Biochemist: The target is the heme utilization carrier protein HutX: MTTDTLDAPVAAPTTLAEALAANPTAALEDIARSAGTTPLAVLEALPAGEVTHLPGHHMVATLDDIAHWGEITFIVNTGPVILEVKAPFGGGTVANGMYNPKGKPISGHLNIEACARVAFVRRRLFSMETRSVQFYGQDGNCLFKVYLGRDEKRQLLAGQIAAFDALEARLKADTGHA

The starting minibinder is: MKEKLFKVRVKKDGYVDIEFVKGTKEEKEFYELAKENGLVRDDGSFKMTFNEFREMKFLLFDLNNELFEFVN

Predicted structure:
């Protein structure tokens, strides 16, 4: 029951920055696991300009906008399970504290109050540009992610880049002095 | 018609062994990206973890699992 190692390193944020610099292509969940921390803590350690952090109460507005982006990749990563779906996000209704997607094949029930953070993420992985909108819970784990789609030449879809940038800017303005 | 272009073994240490059909566009793209990112040994074999492999597969080939045969 009792562990032999009782203290967390005092320099954990600096250690995370070093881990990210040493492994710029590693998935955030892998870095979190190896550093003994949460995916959100790793996300917060990314360089300035790579992530915009917004309050989780923006979840509904964010998903409603994404419903107009066309085909995206929806990812749920619980560690033992990584589910990836390439499809339009079909928008949904809000009922009983849930966002209820109505699209095909992405359907289900997303707990609105569970979302503590919405993050707009720009990260190069293996020298390829990526963009995603990521949703985090109170425990610092990622609830799900929406990745921007790519064209036949594997470049991010320009219309989705424009939508991503416009939504980010709008929600930052709505949050005010954040 | 659809030929598996990559055979992938996931090892207990979390690294992958990959055998591929040389000369295809897909093999060249995967190899070049891996080499550019330091994931290829001097002997031409891959030195990548399963998670690095999964991310590269997603970035280059989307969710097209038909290119890959997983063996174990």
């Amino acid at each position: 029951m009792t562990t032999d190692t009782l203290d967390a390193p005092v320099a954990a944020p600096t250690t995370l920055a070093e881990a990210l610099a040493a492994n710029p292509t590693a998935a955030l969940e892998d870095i979190a696991r190896s550093a003994g921390t949460t995916p959100l803590a790793v996300l917060e350690a990314l360089p300035a300009g790579e992530v915009t952090h917004l309050p989780g109460h923006h979840m509904v507005a964010t998903l409603d906008d994404i419903a107009h982006w066309g085909e995206i990749t929806f990812i749920v990563n619980t560690g033992p399970v990584i589910l990836e779906v390439k499809a339009p996000f079909g928008g949904g209704t809000v009922a009983n504290g849930m966002y209820n997607p109505k699209g095909k094949p992405i359907s289900g029930h997303l707990n609105i109050e569970a979302c503590a953070r919405v993050a707009f993420v720009r990260r190069r992985l293996f020298s390829m540009e990526t963009r995603s909108v990521q949703f985090y819970g109170q425990d610092g784990n990622c609830l799900f992610k929406v990745y921007l789609g790519r064209d036949e030449k594997r470049q991010l879809l320009a219309g989705q880049i424009a939508a991503f940038d416009a939504l980010e800017a709008r929600l930052k303005a709505d949050t005010g002095h954040a | 018609m659809k030929e598996k272009l990559f055979k992938v073994r996931v090892k207990k240490d979390g690294y992958v062994d990959i055998e591929f059909v040389k000369g295809t566009k897909e093999e060249k793209e995967f190899y070049e990206l891996a080499k550019e990112n330091g994931l290829v040994r001097d002997d031409g074999s891959f030195k990548m973890t399963f998670n690095e492999f999964r991310e590269m597969k997603f970035l280059l080939f989307d969710l097209n699992n038909e290119l890959f045969e997983f063996v174990n």

All structures and outcomes discussed here are a model's predictions, unverified by measurement.

What does R54P do? Binder R54, in helix 2, touches target I82 and forms a salt bridge with E84.

Structural biologist: It is predicted to be damaging. No reliable binding arrangement emerges, probably because proline disrupts the helix.

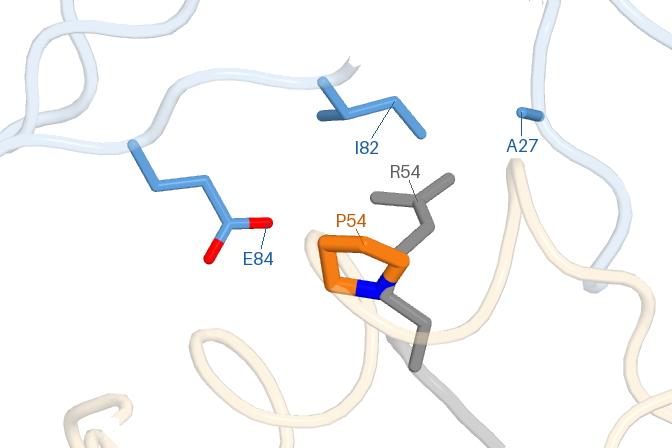
Binder R54P is shown with target A27, I82 and E84, with the old side chain gray, the new one orange and target residues blue. Dashes in these pictures mark polar contacts in a single prediction; a bond that most other predictions lack is treated as absent in the text.

Biochemist: What about N37M in helix 1, where asparagine rests against target T25 and F126?

Structural biologist: It is predicted to be tolerated, without benefit, so the parent sequence stays. Methionine keeps both contacts and adds a backbone hydrogen bond with T25. However, the binder shifts and loses other contacts with F126, perhaps cancelling any gain.

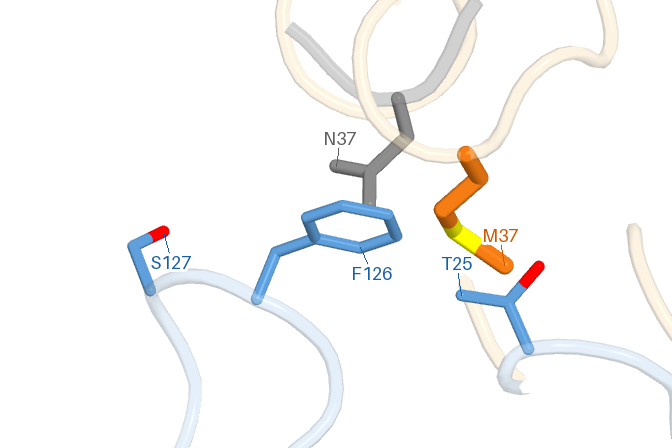
Binder N37M is shown with target T25, F126 and S127.

Biochemist: And N37L, beside the same target residues?

Structural biologist: That is computed to be unfavorable, and the binder's placement becomes uncertain. Branched leucine may fit less easily than flexible methionine.

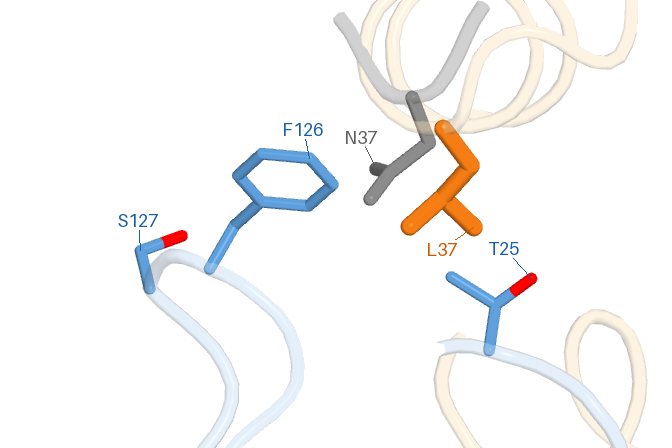
Binder N37L appears with target T25, F126 and S127.

Biochemist: How does R54V fare, replacing the arginine that meets target I82 and E84?

Structural biologist: It is expected to enhance affinity and enters the parent sequence. Valine loses the salt bridge but still touches I82. The binder shifts, bringing its F50 against target I82 and its T49 into a hydrogen bond with target D30. A compact nonpolar side chain may let the helix settle better.

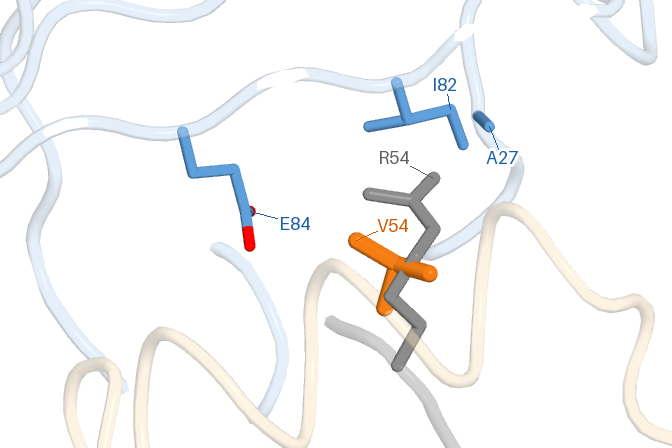
Binder R54V is shown with target A27, I82 and E84.

Biochemist: Next is L33A+F58N+L60I+D62Y. Binder L33 touches target F126, F58 meets target T73 and Y147, L60's backbone bonds to target R154, and D62 pairs with target K86.

Structural biologist: This candidate is predicted to be very harmful. It yields no convincing complex, plausibly because nonpolar packing and a salt bridge disappear together.

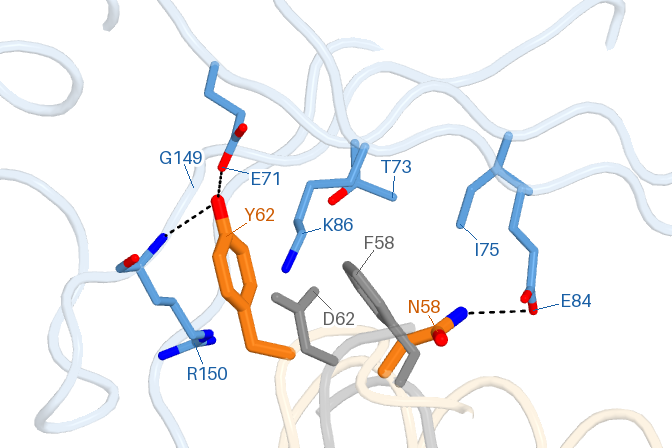
Binder D62Y+F58N appears with target residues including T73, I75 and K86.

Biochemist: What of T49N+N51H+E52L? Binder T49 and N51 hydrogen-bond to target D30, N51 also to target N77, and E52 lies near D30's like charge.

Structural biologist: Affinity is expected to fall sharply. Binder N49 and H51 still bond to D30, and L52 reaches target F126, but the N77 bond goes, as does binder F50's contact with target I82. Histidine may be too bulky here, though its effect is not isolated.

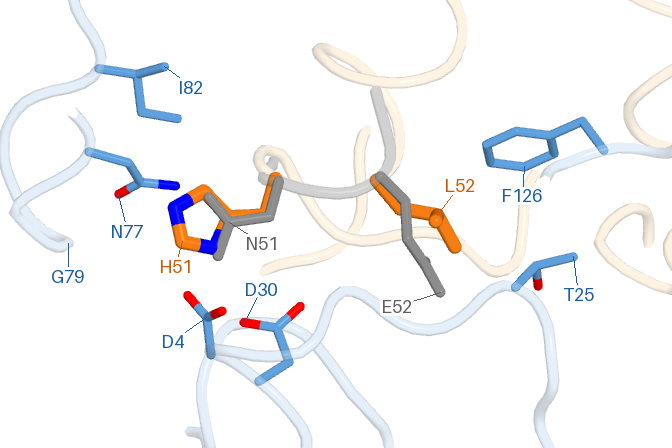
Binder N51H+E52L is shown with target residues including D30, N77 and F126.

Biochemist: And F50I+E55W+L63R? Binder F50 touches target I82, E55 sits by target A27 and E29, and L63 lies along target E84, V85 and K86.

Structural biologist: The combination is computed to be strongly unfavorable, with no dependable placement. Tryptophan might crowd the interface, or arginine might repel target K86.

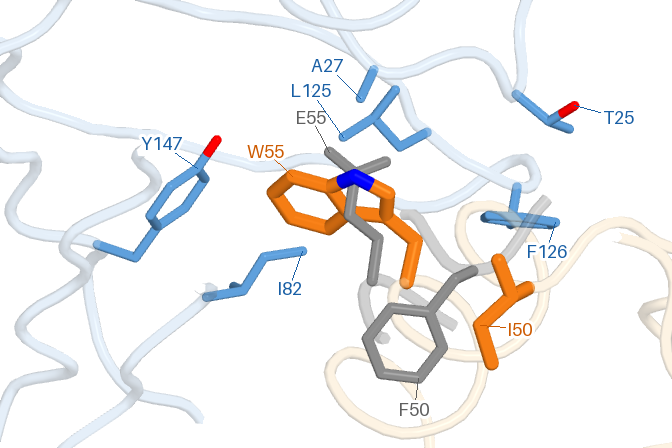
Binder E55W+F50I appears with target residues including A27, I82 and F126.

Biochemist: Consider E29K+L33I+E52I+M56E. The binder's E29 pairs with target R154, its L33 and M56 touch target F126, and its E52 neighbors target D30.

Structural biologist: This is predicted to be severely damaging. The model cannot position the binder confidently. Reversing a paired charge and putting a carboxylate beside an aromatic ring are both plausible causes.

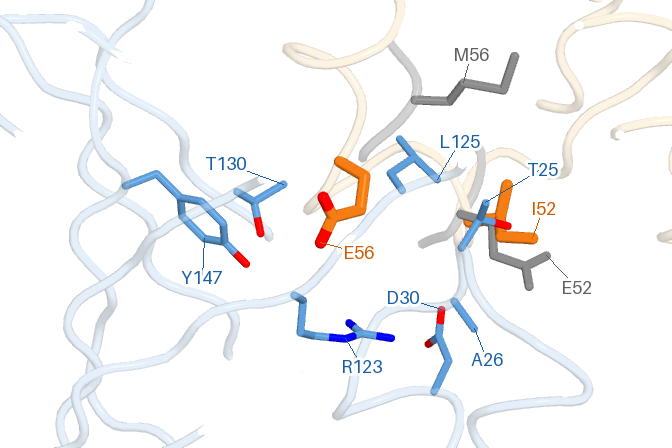
Binder E52I+M56E is shown with target residues including D30, L125 and Y147.

Biochemist: What happens with N37H+D42K+E52Q? Binder N37 touches target T25 and F126, loop residue D42 has no persistent partner, and E52 is near target D30.

Structural biologist: The set is predicted to be advantageous and becomes the parent sequence. H37 keeps those contacts and hydrogen-bonds to target S127, Q52 bonds to target T25, including its backbone, and K42 makes no lasting contact. Added hydrogen bonds and reduced repulsion probably help, but no single substitution can take the credit.

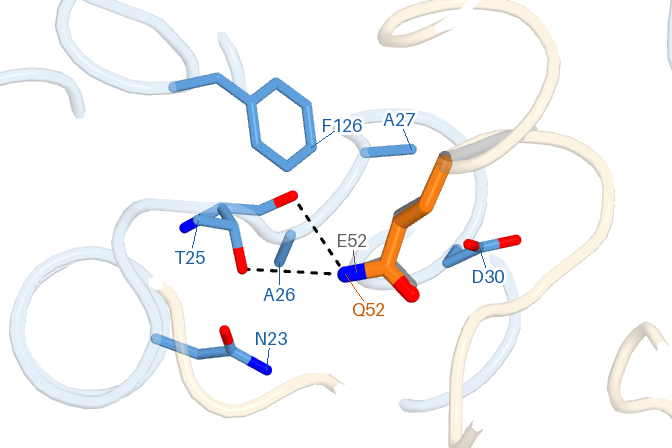
Binder E52Q appears with target residues including T25, A26 and D30.

Biochemist: How about N51V+L60I+L63M? Binder N51 bonds to target D30 and N77, L60's backbone to target R154, and L63 touches the target strand from E84 to K86.

Structural biologist: It is expected to reduce affinity greatly. I60 and M63 preserve their positions' contacts, whereas V51 loses its hydrogen bonds and just touches target A27. That polar loss is the likeliest explanation.

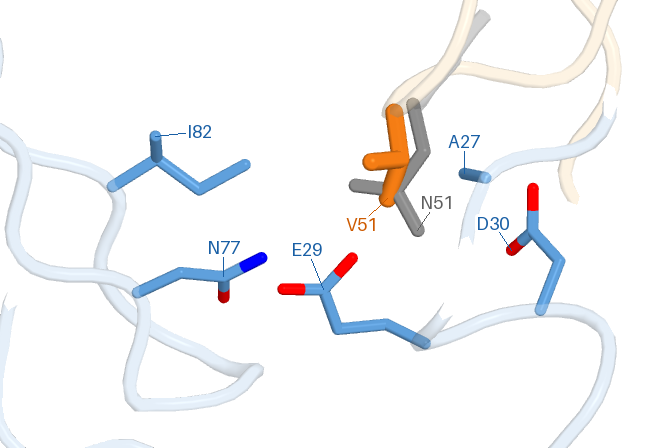
Binder N51V is shown with target residues including A27, D30 and N77.

Biochemist: And E29W+N51H+M56W+L59W? Binder E29 pairs with target R154, N51 bonds to target D30 and N77, and M56 and L59 meet target F126, with L59 also reaching target L125 and M128.

Structural biologist: These substitutions are computed to be highly unfavorable. No clear binding mode remains, suggesting that the site cannot accommodate so much added bulk.

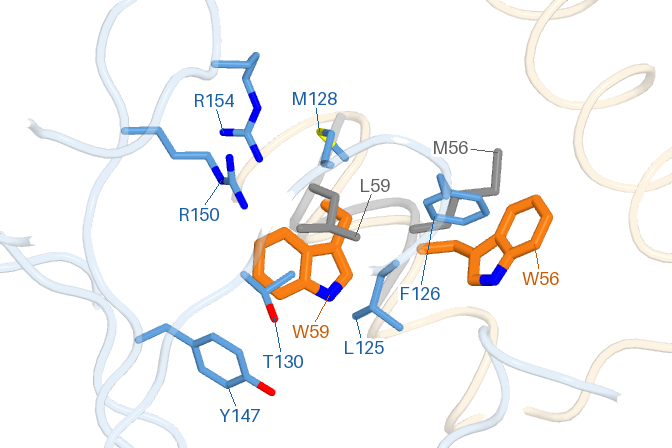
Binder L59W+M56W appears with target residues including L125, F126 and M128.

Biochemist: What about M56S+D62Y+L63Y? Binder M56 covers target F126, while D62 and L63 both contact target K86.

Structural biologist: This candidate is predicted to be very damaging, leaving the complex ill-defined. Serine probably covers F126 poorly, and tyrosine cannot replace the salt bridge to K86.

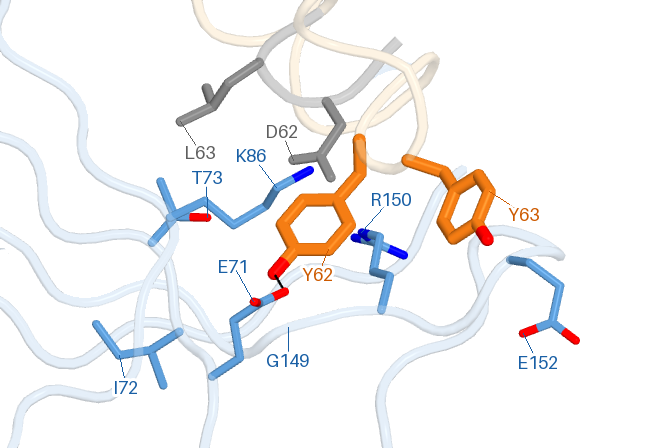
Binder D62Y+L63Y is shown with target residues including E71, T73 and K86.

Biochemist: Take H37N+T49N+Q52E+F58M. Binder H37, T49 and Q52 hydrogen-bond to target S127, D30 and T25, respectively, and F58 rests on target T73 and Y147.

Structural biologist: Together they are predicted to be harmful. N49 and E52 still bond to D30 and T25, and M58 keeps both neighbors, but the bonds to S127 and the T25 backbone vanish. Those losses and the restored negative charge may contribute.

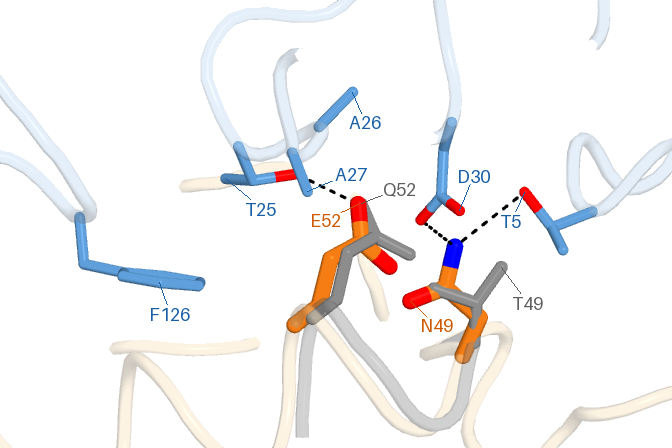
Binder Q52E+T49N appears with target residues including T25, A26 and D30.

Biochemist: What does F58M do alone, against target T73 and Y147?

Structural biologist: It is computed to be unfavorable, so the parent sequence stands. Methionine touches the same residues, but binder L63 loses target V85 and K86, and binder Q52 loses a bond to target T25. Despite new contacts elsewhere, the aromatic ring may seat this binder better.

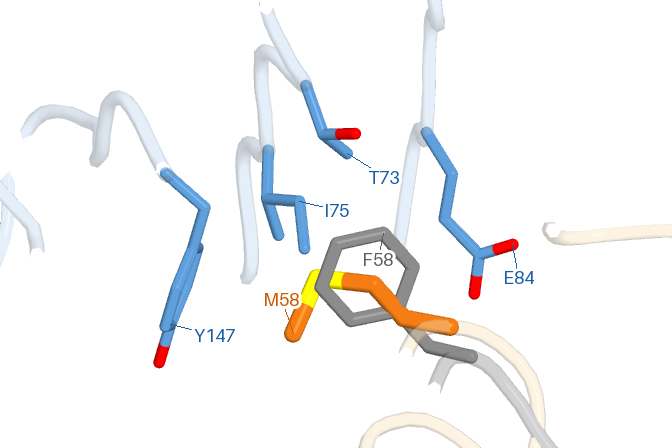
Binder F58M is shown with target T73, I75, E84 and Y147.

Biochemist: And V21S+F50L+F58M+E66D? Binder F50 touches target I82 and F58 meets target T73 and Y147, while loop residues V21 and E66 lack stable target contacts.

Structural biologist: This combination is predicted to be helpful and is carried forward. L50 and M58 keep those partners, S21 and D66 remain unengaged, and binder N64 gains a hydrogen bond to target K86's backbone. Binder V54 and L59 reach target E84 and T130, respectively, but they also do so with F58M alone. The accompanying substitutions apparently offset or alter methionine's cost. L50 is a plausible contributor because it lies at the interface, but nothing isolates it.

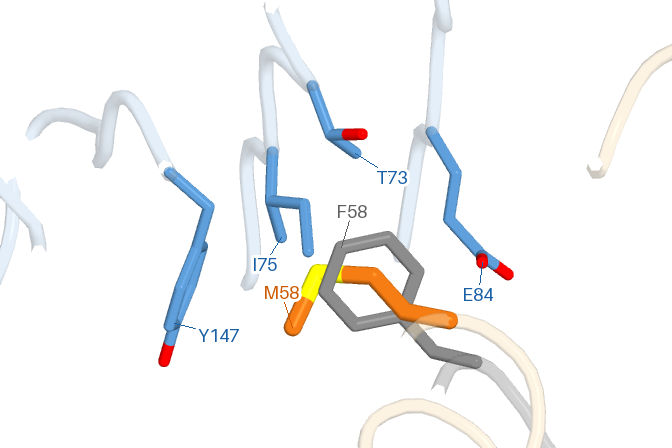
Binder F58M appears with target T73, I75, E84 and Y147.

Biochemist: Which candidate is best overall?

Structural biologist: That one, which is expected to enhance affinity greatly over the start. It carries V21S+N37H+D42K+F50L+E52Q+R54V+F58M+E66D: MKEKLFKVRVKKDGYVDIEFSKGTKEEKEFYELAKEHGLVRKDGSFKMTLNQFVEMKMLLFDLNNDLFEFVN

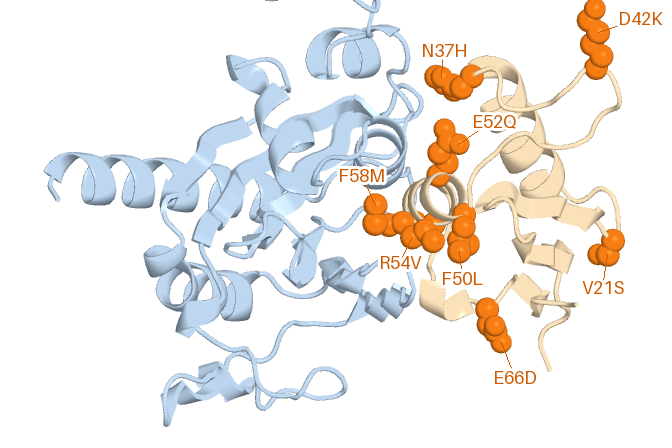
The whole complex shows the target in pale blue and the binder in pale orange, with side chains that differ from the start as orange spheres.

Biochemist: So what does HutX want from a binder?

Structural biologist: The predictions favor nonpolar packing bordered by well-matched polar groups. Binder L33, L39, M56 and L59 gather around target F126, while binder L50 and a compact V54 cover target I82. Binder position 58 suits a hydrophobic side chain against target T73 and Y147, with methionine favored only in combination.

Around that core, they favor hydrogen bonds from binder T49 and N51 to target D30, N51 to target N77, H37 to target S127, and a neutral Q52 to target T25. The binder's acidic E29 and D62 complement target R154 and K86.

They disfavor proline at binder position 54 and leucine at 37. Less certainly, since these changes come in groups, they argue against replacing N51, breaking those two salt bridges, making positions 56 or 58 polar, or crowding helix 2 with tryptophan.